# Side-chain recognition in a minibinder for glutaminyl-tRNA synthetase

The target was bacterial glutaminyl-tRNA synthetase.

Target sequence: MKYSLLFFVVFSLFLSCTPADTSLRLEDKIVEAACGQCQFQLKSEKQSCDLAIRVNGKAYFVDGSSIDDHGDAHAADGFCQRIRNARVTGEISKGRFHAESFQVLPLE

Starting binder sequence: NVRDRLFGFENSVIHLKAYFERLKRNPPPGLKEKRQESLRLIRERFEEYVEAARRAGLLSEEDIELIEEIRRLIEELKREIEAA

Folding the sequences together gives this model.
């Protein structure tokens, strides 16, 4: 009787809670933006140049805005060539940034 | 690490090639000159990185092989753009 109850309690603890999927909301936040594969070393199944942000030392691919929405990505000031600052609003969840707005800031 | 940075440069060259092939279907003004400049910038930064990594003693034999592959891709794309 006592062994059976203790076994179930211990075994349940080892089935560990799945970490809660926490999201982080960014509101009018200045972040770094660039090609994720080229500038942030993000991995993807195919070689590509996809828009990403970096915030607090972590990079996330972007949904809701594409790399070509912001001019010639391969120009000297383009996201495939360099990191730019962007003002963004949206949510980081499931390892991606879901943009509600995305504004590339002028070069200083 | 060196290998991840080299893959970033390789990715840049491959994506520029795909972008150039797409634009050739309906060429915007100055396509050739703009893509020549794009490739020149990639090559300049790539060779600068390679030299820095070499001076720091960070290049393995596998890294040297990848560097030569990237150089070959750059030269191939350079010729492709020049021929357009």
């Amino acid at each position: 009787m006592k062994y059976s109850l203790l076994f179930f309690v211990v075994f349940s603890l080892f089935l560990s809670c799945t970490p809660a999927d926490t999201s982080l909301r960014l509101e009018d936040k200045i972040v770094e933006a660039a090609c994720g594969q080229c500038q942030f070393q993000l991995k993807s199944e195919k070689q590509s140049c996809d828009l990403a942000i970096r915030v607090n030392g972590k990079a996330y691919f972007v949904d809701g805005s594409s790399i070509d929405d912001h001019g010639d990505a391969h120009a000297a000031d383009g996201f495939c060539q360099r990191i730019r600052n962007a003002r963004v609003t949206g949510e980081i969840s499931k390892g991606r940034f879901h943009a509600e707005s995305f504004q590339v800031l002028p070069l200083e | 690490n060196v290998r991840d940075r080299l893959f970033g440069f390789e990715n840049s060259v491959i994506h520029l090639k795909a972008y150039f092939e797409r634009l050739k279907r309906n060429p915007p003004p100055g396509l050739k000159e703009k893509r020549q400049e794009s490739l020149r910038l990639i090559r300049e930064r790539f060779e600068e990185y390679v030299e820095a990594a070499r001076r720091a003693g960070l290049l393995s034999e596998e890294d040297i092989e990848l560097i030569e592959e990237i150089r070959r891709l750059i030269e191939e794309l350079k010729r492709e753009i020049e021929a357009a």

All structures and binding effects described here were computed, and only experiments could confirm them.

## The binder's two helices

The first trial made the substitution p.His15Phe in helix 1 of the starting design, which served as the template. His15 had rested against the target's Ser48, Cys49 and His74 and hydrogen-bonded to His74. With phenylalanine, the binder was expected to bind more tightly, and this variant became the template. The new ring left His74 and lay across the target's Cys35, Gln37, Cys38, Gln47, Ser48 and Cys49, while the binder's Asn11 moved its hydrogen bond from the backbone of Ser48 to that of Gln37. Covering this cysteine-rich patch with a nonpolar ring probably outweighed the losses, which included a salt bridge from the binder's Asp4 to the target's Lys43.

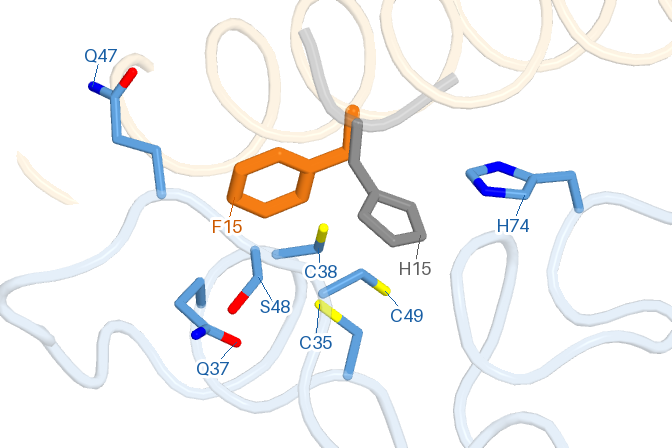
The p.His15Phe substitution near the target's Cys35, Cys38, Cys49 and His74, with the old side chain gray, the new one orange and target residues blue. Here and below, any dashes link polar atoms that lie close in one sampled model; the text counts only contacts that most of the models share.

In helix 2, p.Arg45Glu replaced an arginine that had hydrogen-bonded to both the backbone and the side chain of the target's Gln81. Taken alone, this variant may well bind far less tightly than the template, according to the prediction, and it was set aside. Glu45 hardly reached Gln81. Shorter and unable to donate hydrogen bonds, glutamate presumably could not stand in for the guanidinium group.

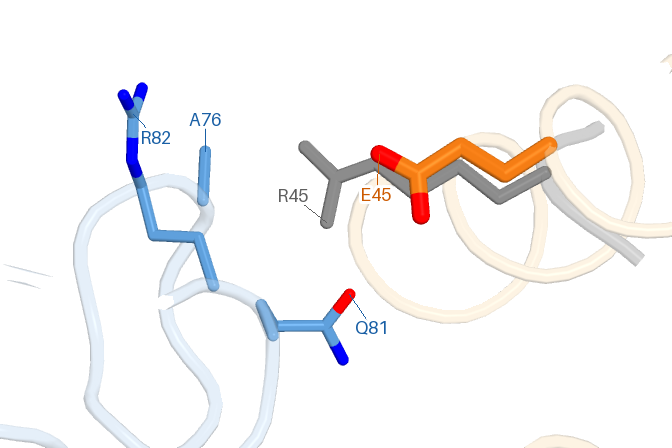
The p.Arg45Glu substitution beside the target's Ala76, Gln81 and Arg82.

## The start of helix 1

The p.Asp4Ser trial shortened a residue that had leaned on the target's Gln41. Its modelled interface was likely poorer than the template's, so aspartate stayed. Serine still touched Gln41, leaving the contacts with no explanation to offer. The negative charge may have remained useful even without the salt bridge to the target's Lys43.

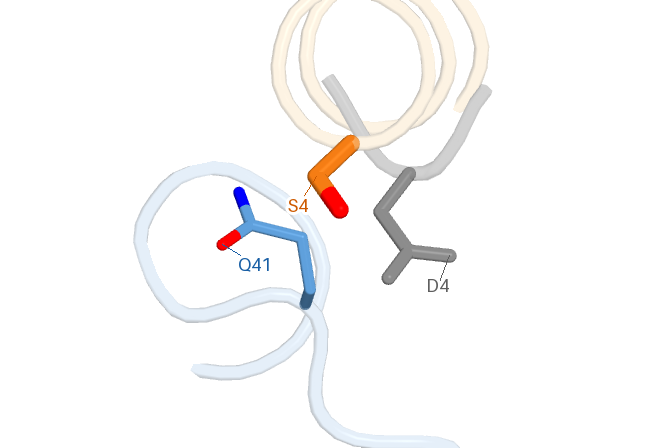
The p.Asp4Ser substitution next to the target's Gln41.

Next, p.Asp4Tyr put an aromatic ring in place of the same aspartate, against the target's Gln41. With this substitution, the binder was expected to bind much less tightly, and the template was retained. Tyrosine kept the Gln41 contact, and the binder's Ile14 came to rest on the target's Gln47. Both replacements for Asp4 removed its charge, and the bulk of tyrosine may have been an added burden.

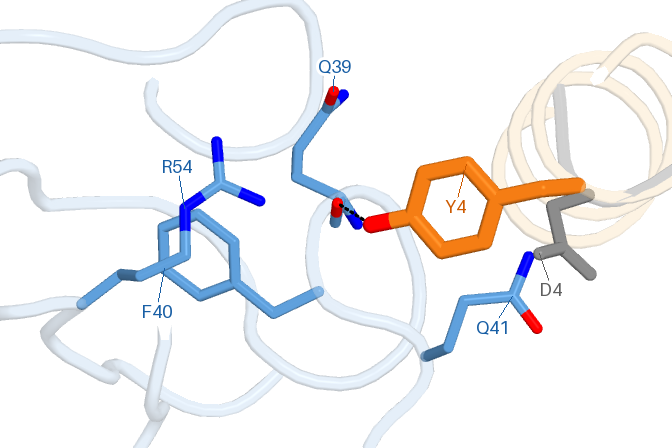
The p.Asp4Tyr substitution near the target's Gln39, Phe40, Gln41 and Arg54, with the old binder laid onto the new pose.

## Around the target's Cys38 and His74

In helix 1, p.Ser12Gln lengthened a residue that had only grazed the target's Cys38 and Cys80. On its own, the variant was predicted to hold the target more tightly, and it became the template. Gln12 settled against both cysteines, and the binder's Ile42 gained contact with the target's Gln81. The longer, flexible side chain probably filled space that serine had left empty.

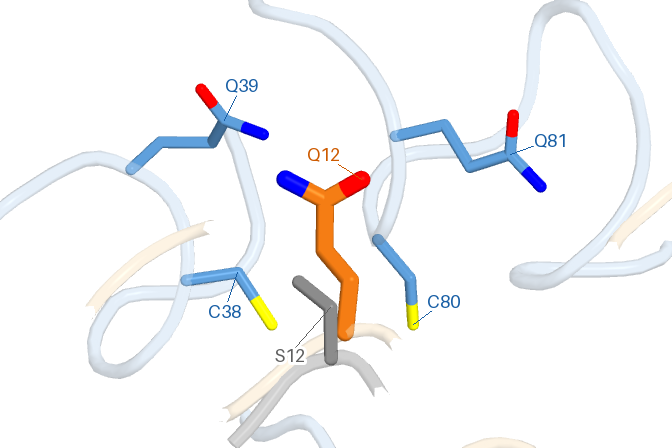
The p.Ser12Gln substitution among the target's Cys38, Gln39, Cys80 and Gln81.

The neighboring substitution, p.Asn11Glu, altered the residue that hydrogen-bonded to the backbone of the target's Gln37. The computed interface was likely worse than that of the template, which stood unchanged. Glu11 lay against Gln37 and Cys38 without that bond, and the binder's Gln12, Phe15 and Ile42 each lost a contact. An amide can donate a hydrogen bond to a backbone carbonyl whereas a carboxylate cannot, which may explain the difference.

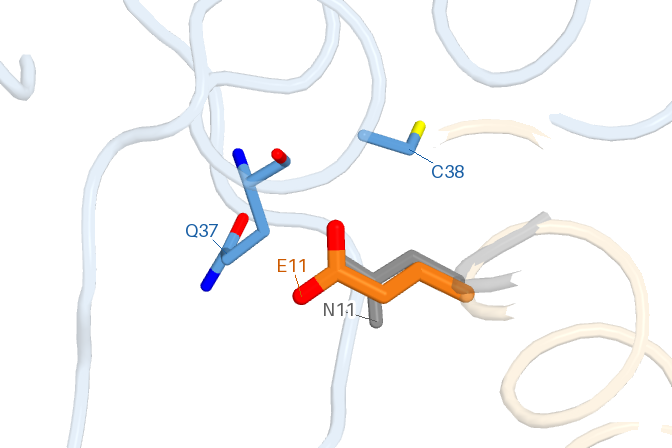
The p.Asn11Glu substitution beside the target's Gln37 and Cys38.

In helix 2, p.Ser38Ala removed a hydroxyl group. The binder's Ser38 had hydrogen-bonded to the backbone of the target's His74 and, through its own backbone, to Gln81. With alanine, binding was expected to be far weaker, so serine was kept. The bond to Gln81 survived, but the one to His74 disappeared. So large an effect from so small a change suggested that the hydroxyl was an important anchor.

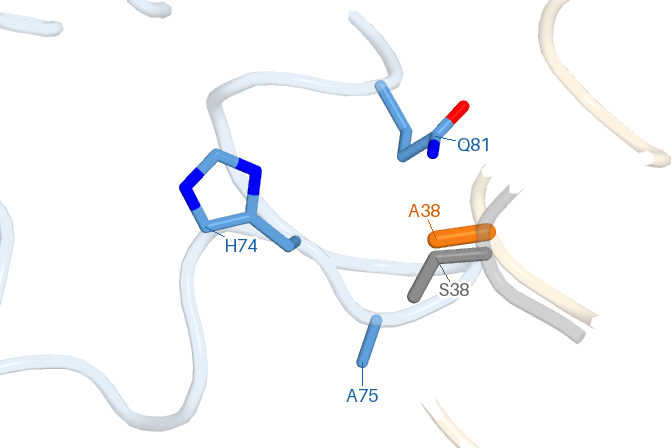
The p.Ser38Ala substitution near the target's His74, Ala75 and Gln81.

Back in helix 1, p.Phe15Trp enlarged the ring that spanned the target's Cys35, Gln37, Cys38, Gln47, Ser48 and Cys49. Taken alone, this variant was predicted to bind less tightly than the template and was not carried forward. Tryptophan touched Ser48, Cys49 and His74, much as the original histidine had. The binder's Asn11 returned to the backbone of Ser48, and Gln12 bonded to that of the target's Cys80. The indole apparently could not sit where the smaller phenyl ring had.

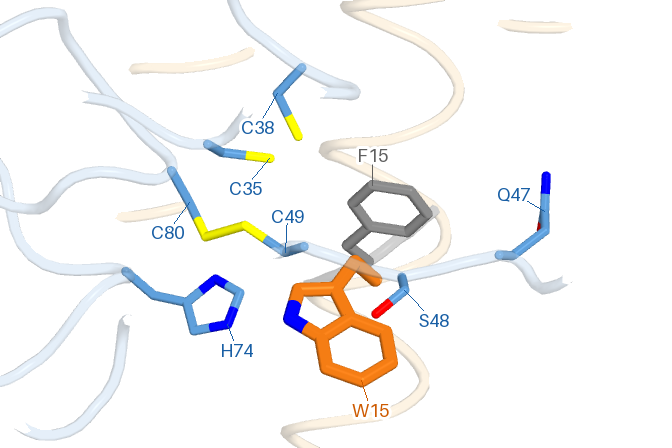
The p.Phe15Trp substitution among the target's Cys35, Cys38, Ser48, Cys49 and His74.

The p.Gln12Phe trial placed a ring where glutamine had met the target's Cys38 and Cys80. Its predicted interface was likely much poorer than the template's, and glutamine remained. Phe12 kept both contacts and also reached the target's His74 and Gln81. However, the binder's Phe15 shifted from Cys35 and Gln37 toward His74, and Asn11 again traded Gln37 for Ser48. Position 12 seemed to reward length only until its bulk displaced the neighboring ring.

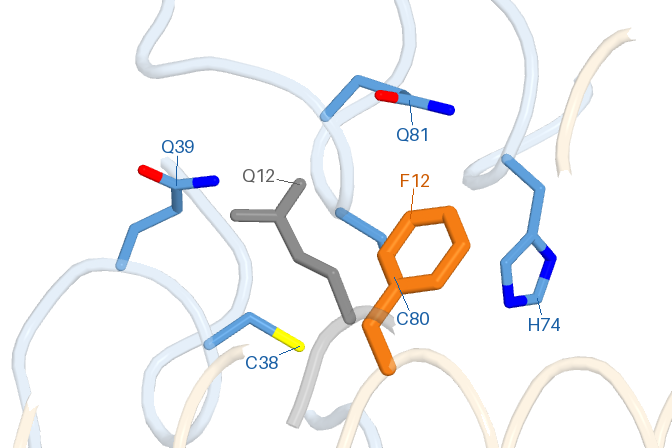
The p.Gln12Phe substitution among the target's Cys38, His74, Cys80 and Gln81.

Farther along helix 1, p.Tyr19Trp exchanged an aromatic residue that had rested on the target's His74. With tryptophan, the binder was expected to bind far less tightly, and the substitution was dropped. Trp19 still met His74, but the binder's Phe15 lost the target's Cys35. The wider ring may have disturbed the seating of the helix, although the contacts hardly accounted for the size of the effect.

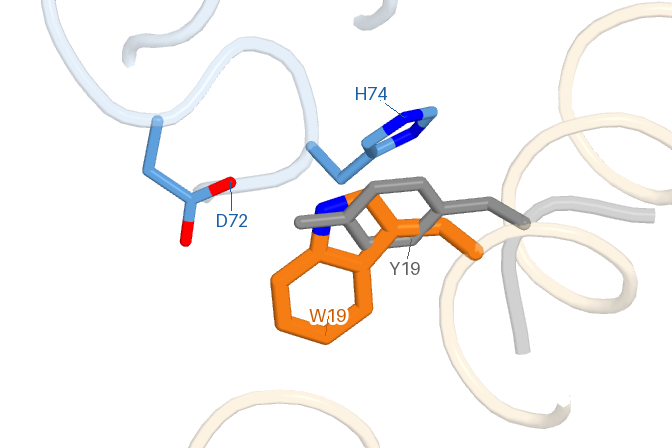
The p.Tyr19Trp substitution beside the target's Asp72 and His74.

The p.Leu16Ile trial changed the branching of another helix 1 residue lying against the target's His74. By itself, the variant may well bind more weakly than the template, the prediction indicated, so leucine stayed. Ile16 retained the contact, and the binder's Gln12 gained a hydrogen bond to the backbone of the target's Cys80. The contacts did not explain the decline, though branching nearer the backbone may have fitted less comfortably here.

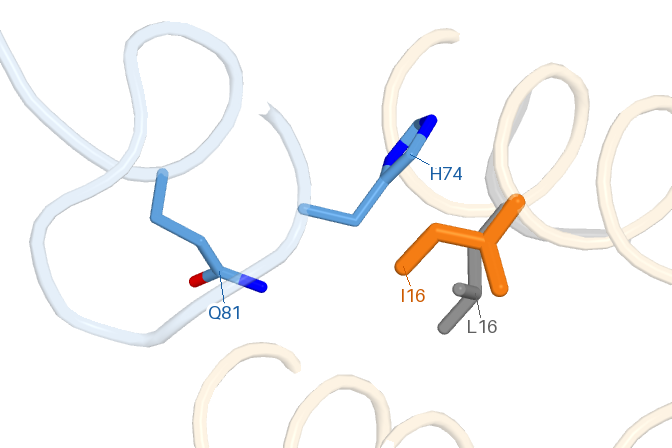
The p.Leu16Ile substitution near the target's His74 and Gln81.

With p.Phe15His, the starting residue replaced the ring lying across the target's Cys35, Cys38, Cys49 and their neighbors, this time alongside the binder's Gln12. The modelled interface was likely far worse than the template's, and phenylalanine was retained. Histidine resumed its contacts with the target's Ser48, Cys49 and His74, including the hydrogen bond. The binder's Asp4 regained its salt bridge to the target's Lys43, while Asn11 left Gln37 for Ser48. As in the first trial, these polar interactions appeared to be worth less than covering the cysteine patch.

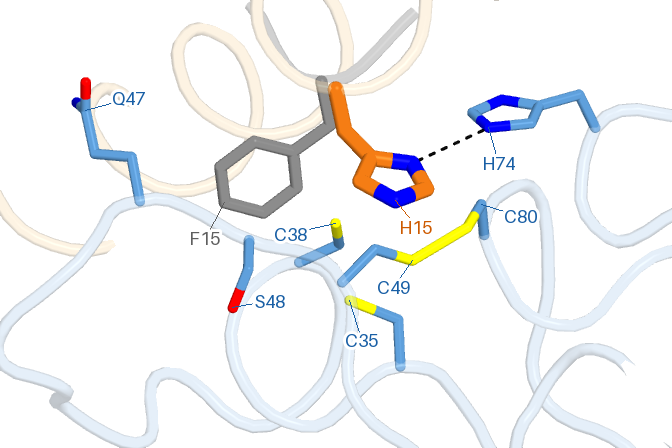
The p.Phe15His substitution among the target's Cys35, Cys38, Ser48, Cys49 and His74.

## Opposite the target's Gln37 and Cys38

In helix 1, p.Gly8Ser added a side chain where glycine had just brushed the target's Gln37 and Cys38. With serine, the binder was expected to bind less tightly, and the template did not change. Ser8 formed a hydrogen bond to the backbone of Cys38, but the binder's Phe15 lost the target's Cys35. Even a small side chain may have hindered the close approach of the helix.

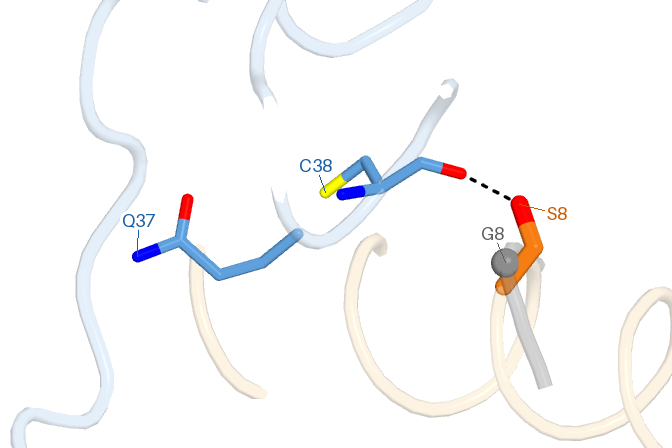
The p.Gly8Ser substitution facing the target's Gln37 and Cys38.

The p.Gly8Met trial put a longer side chain at the same lightly engaged position. Taken alone, this variant was predicted to bind much less tightly, so glycine was kept. Methionine reached the target's Cys38, Gln39 and Gln41, yet the binder's Phe15 again lost Cys35, and Gln12 lost Cys80. The penalty grew with size, suggesting that glycine served by leaving room.

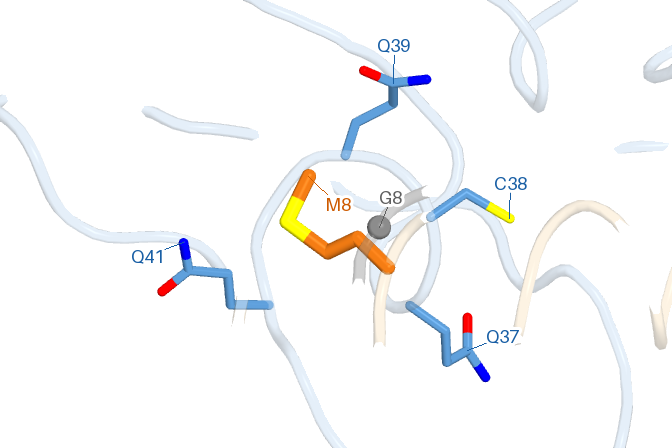
The p.Gly8Met substitution near the target's Gln37, Cys38, Gln39 and Gln41.

## Beside the target's Ala76 and Gln47

In helix 2, p.Leu41Ile reshaped a residue that had sat against the target's Ala76. The computed interface was likely better than the template's, and this variant took its place. Ile41 touched the same alanine, so the contacts gave no reason for the gain. A subtly closer fit of the nonpolar surfaces was one possibility.

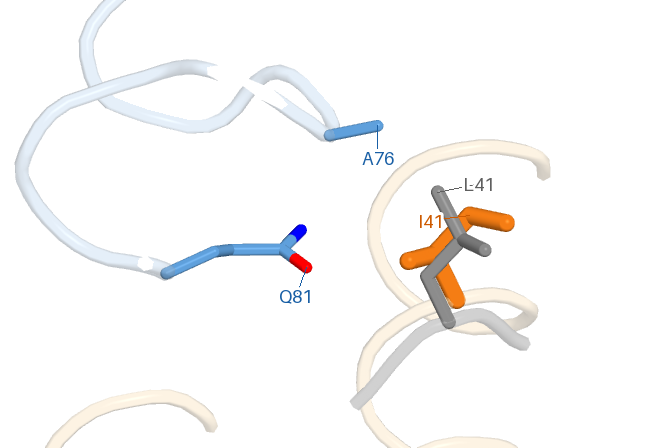
The p.Leu41Ile substitution beside the target's Ala76 and Gln81.

In helix 1, p.Ile14Glu introduced a charge where isoleucine had skimmed the target's Gln47. With glutamate, the binder was expected to bind less tightly, and isoleucine stayed. Glu14 was just as marginal a contact, while the binder's Arg45 moved a hydrogen bond from the side chain of the target's Gln81 to its backbone. Neither observation clearly explained the result.

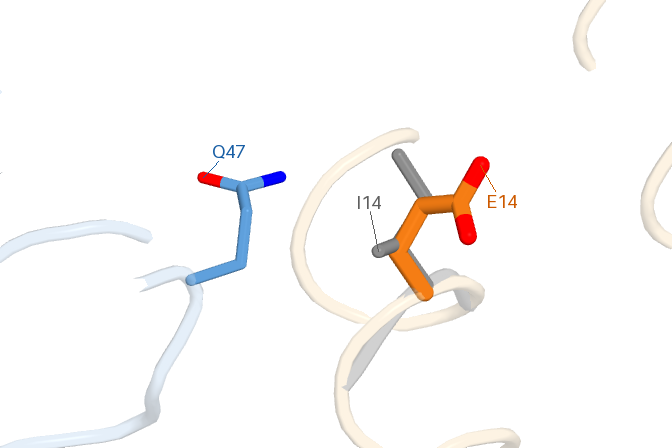
The p.Ile14Glu substitution next to the target's Gln47.

## What the target asks of a binder

The best design carried p.Ser12Gln, p.His15Phe and p.Leu41Ile. It was predicted to bind far better than the starting design, with a confidently modelled interface.

Final binder sequence: NVRDRLFGFENQVIFLKAYFERLKRNPPPGLKEKRQESLRIIRERFEEYVEAARRAGLLSEEDIELIEEIRRLIEELKREIEAA

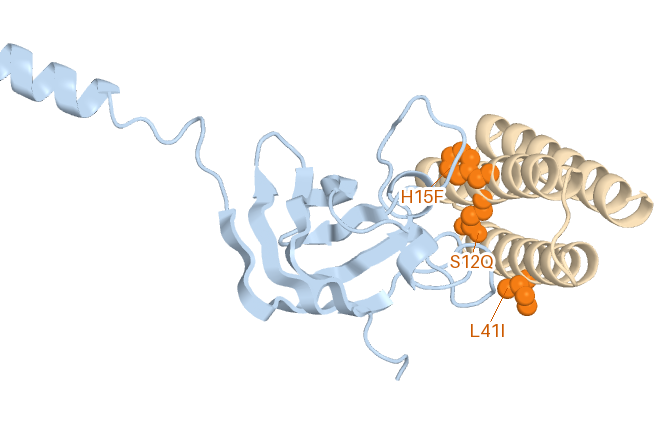
The final complex, with the target pale blue, the binder pale orange and side chains that differ from the start shown as orange spheres.

On helix 1, the predictions favored phenylalanine at position 15, covering the target's Cys35, Cys38 and Cys49. Around it, they preferred a flexible glutamine at 12 against Cys38 and Cys80, an asparagine at 11 bonded to the Gln37 backbone, and glycine at 8. Leu16 and Tyr19 suited the target's His74, and aspartate was the preferred residue at 4.

On helix 2, they favored a hydroxyl at position 38 for the target's His74 backbone, isoleucine at 41 against Ala76, and a long hydrogen-bond donor, arginine, at 45 for Gln81. The binder's Arg35 also formed a salt bridge with the target's Asp72, though it was never varied.

The predictions argued against glutamate at binder positions 11, 14 and 45, aromatic bulk at 4 and 12, tryptophan at 15 and 19, and added side chains at 8. New contacts were best avoided when they came at the cost of drawing Phe15 away from the target's Cys35.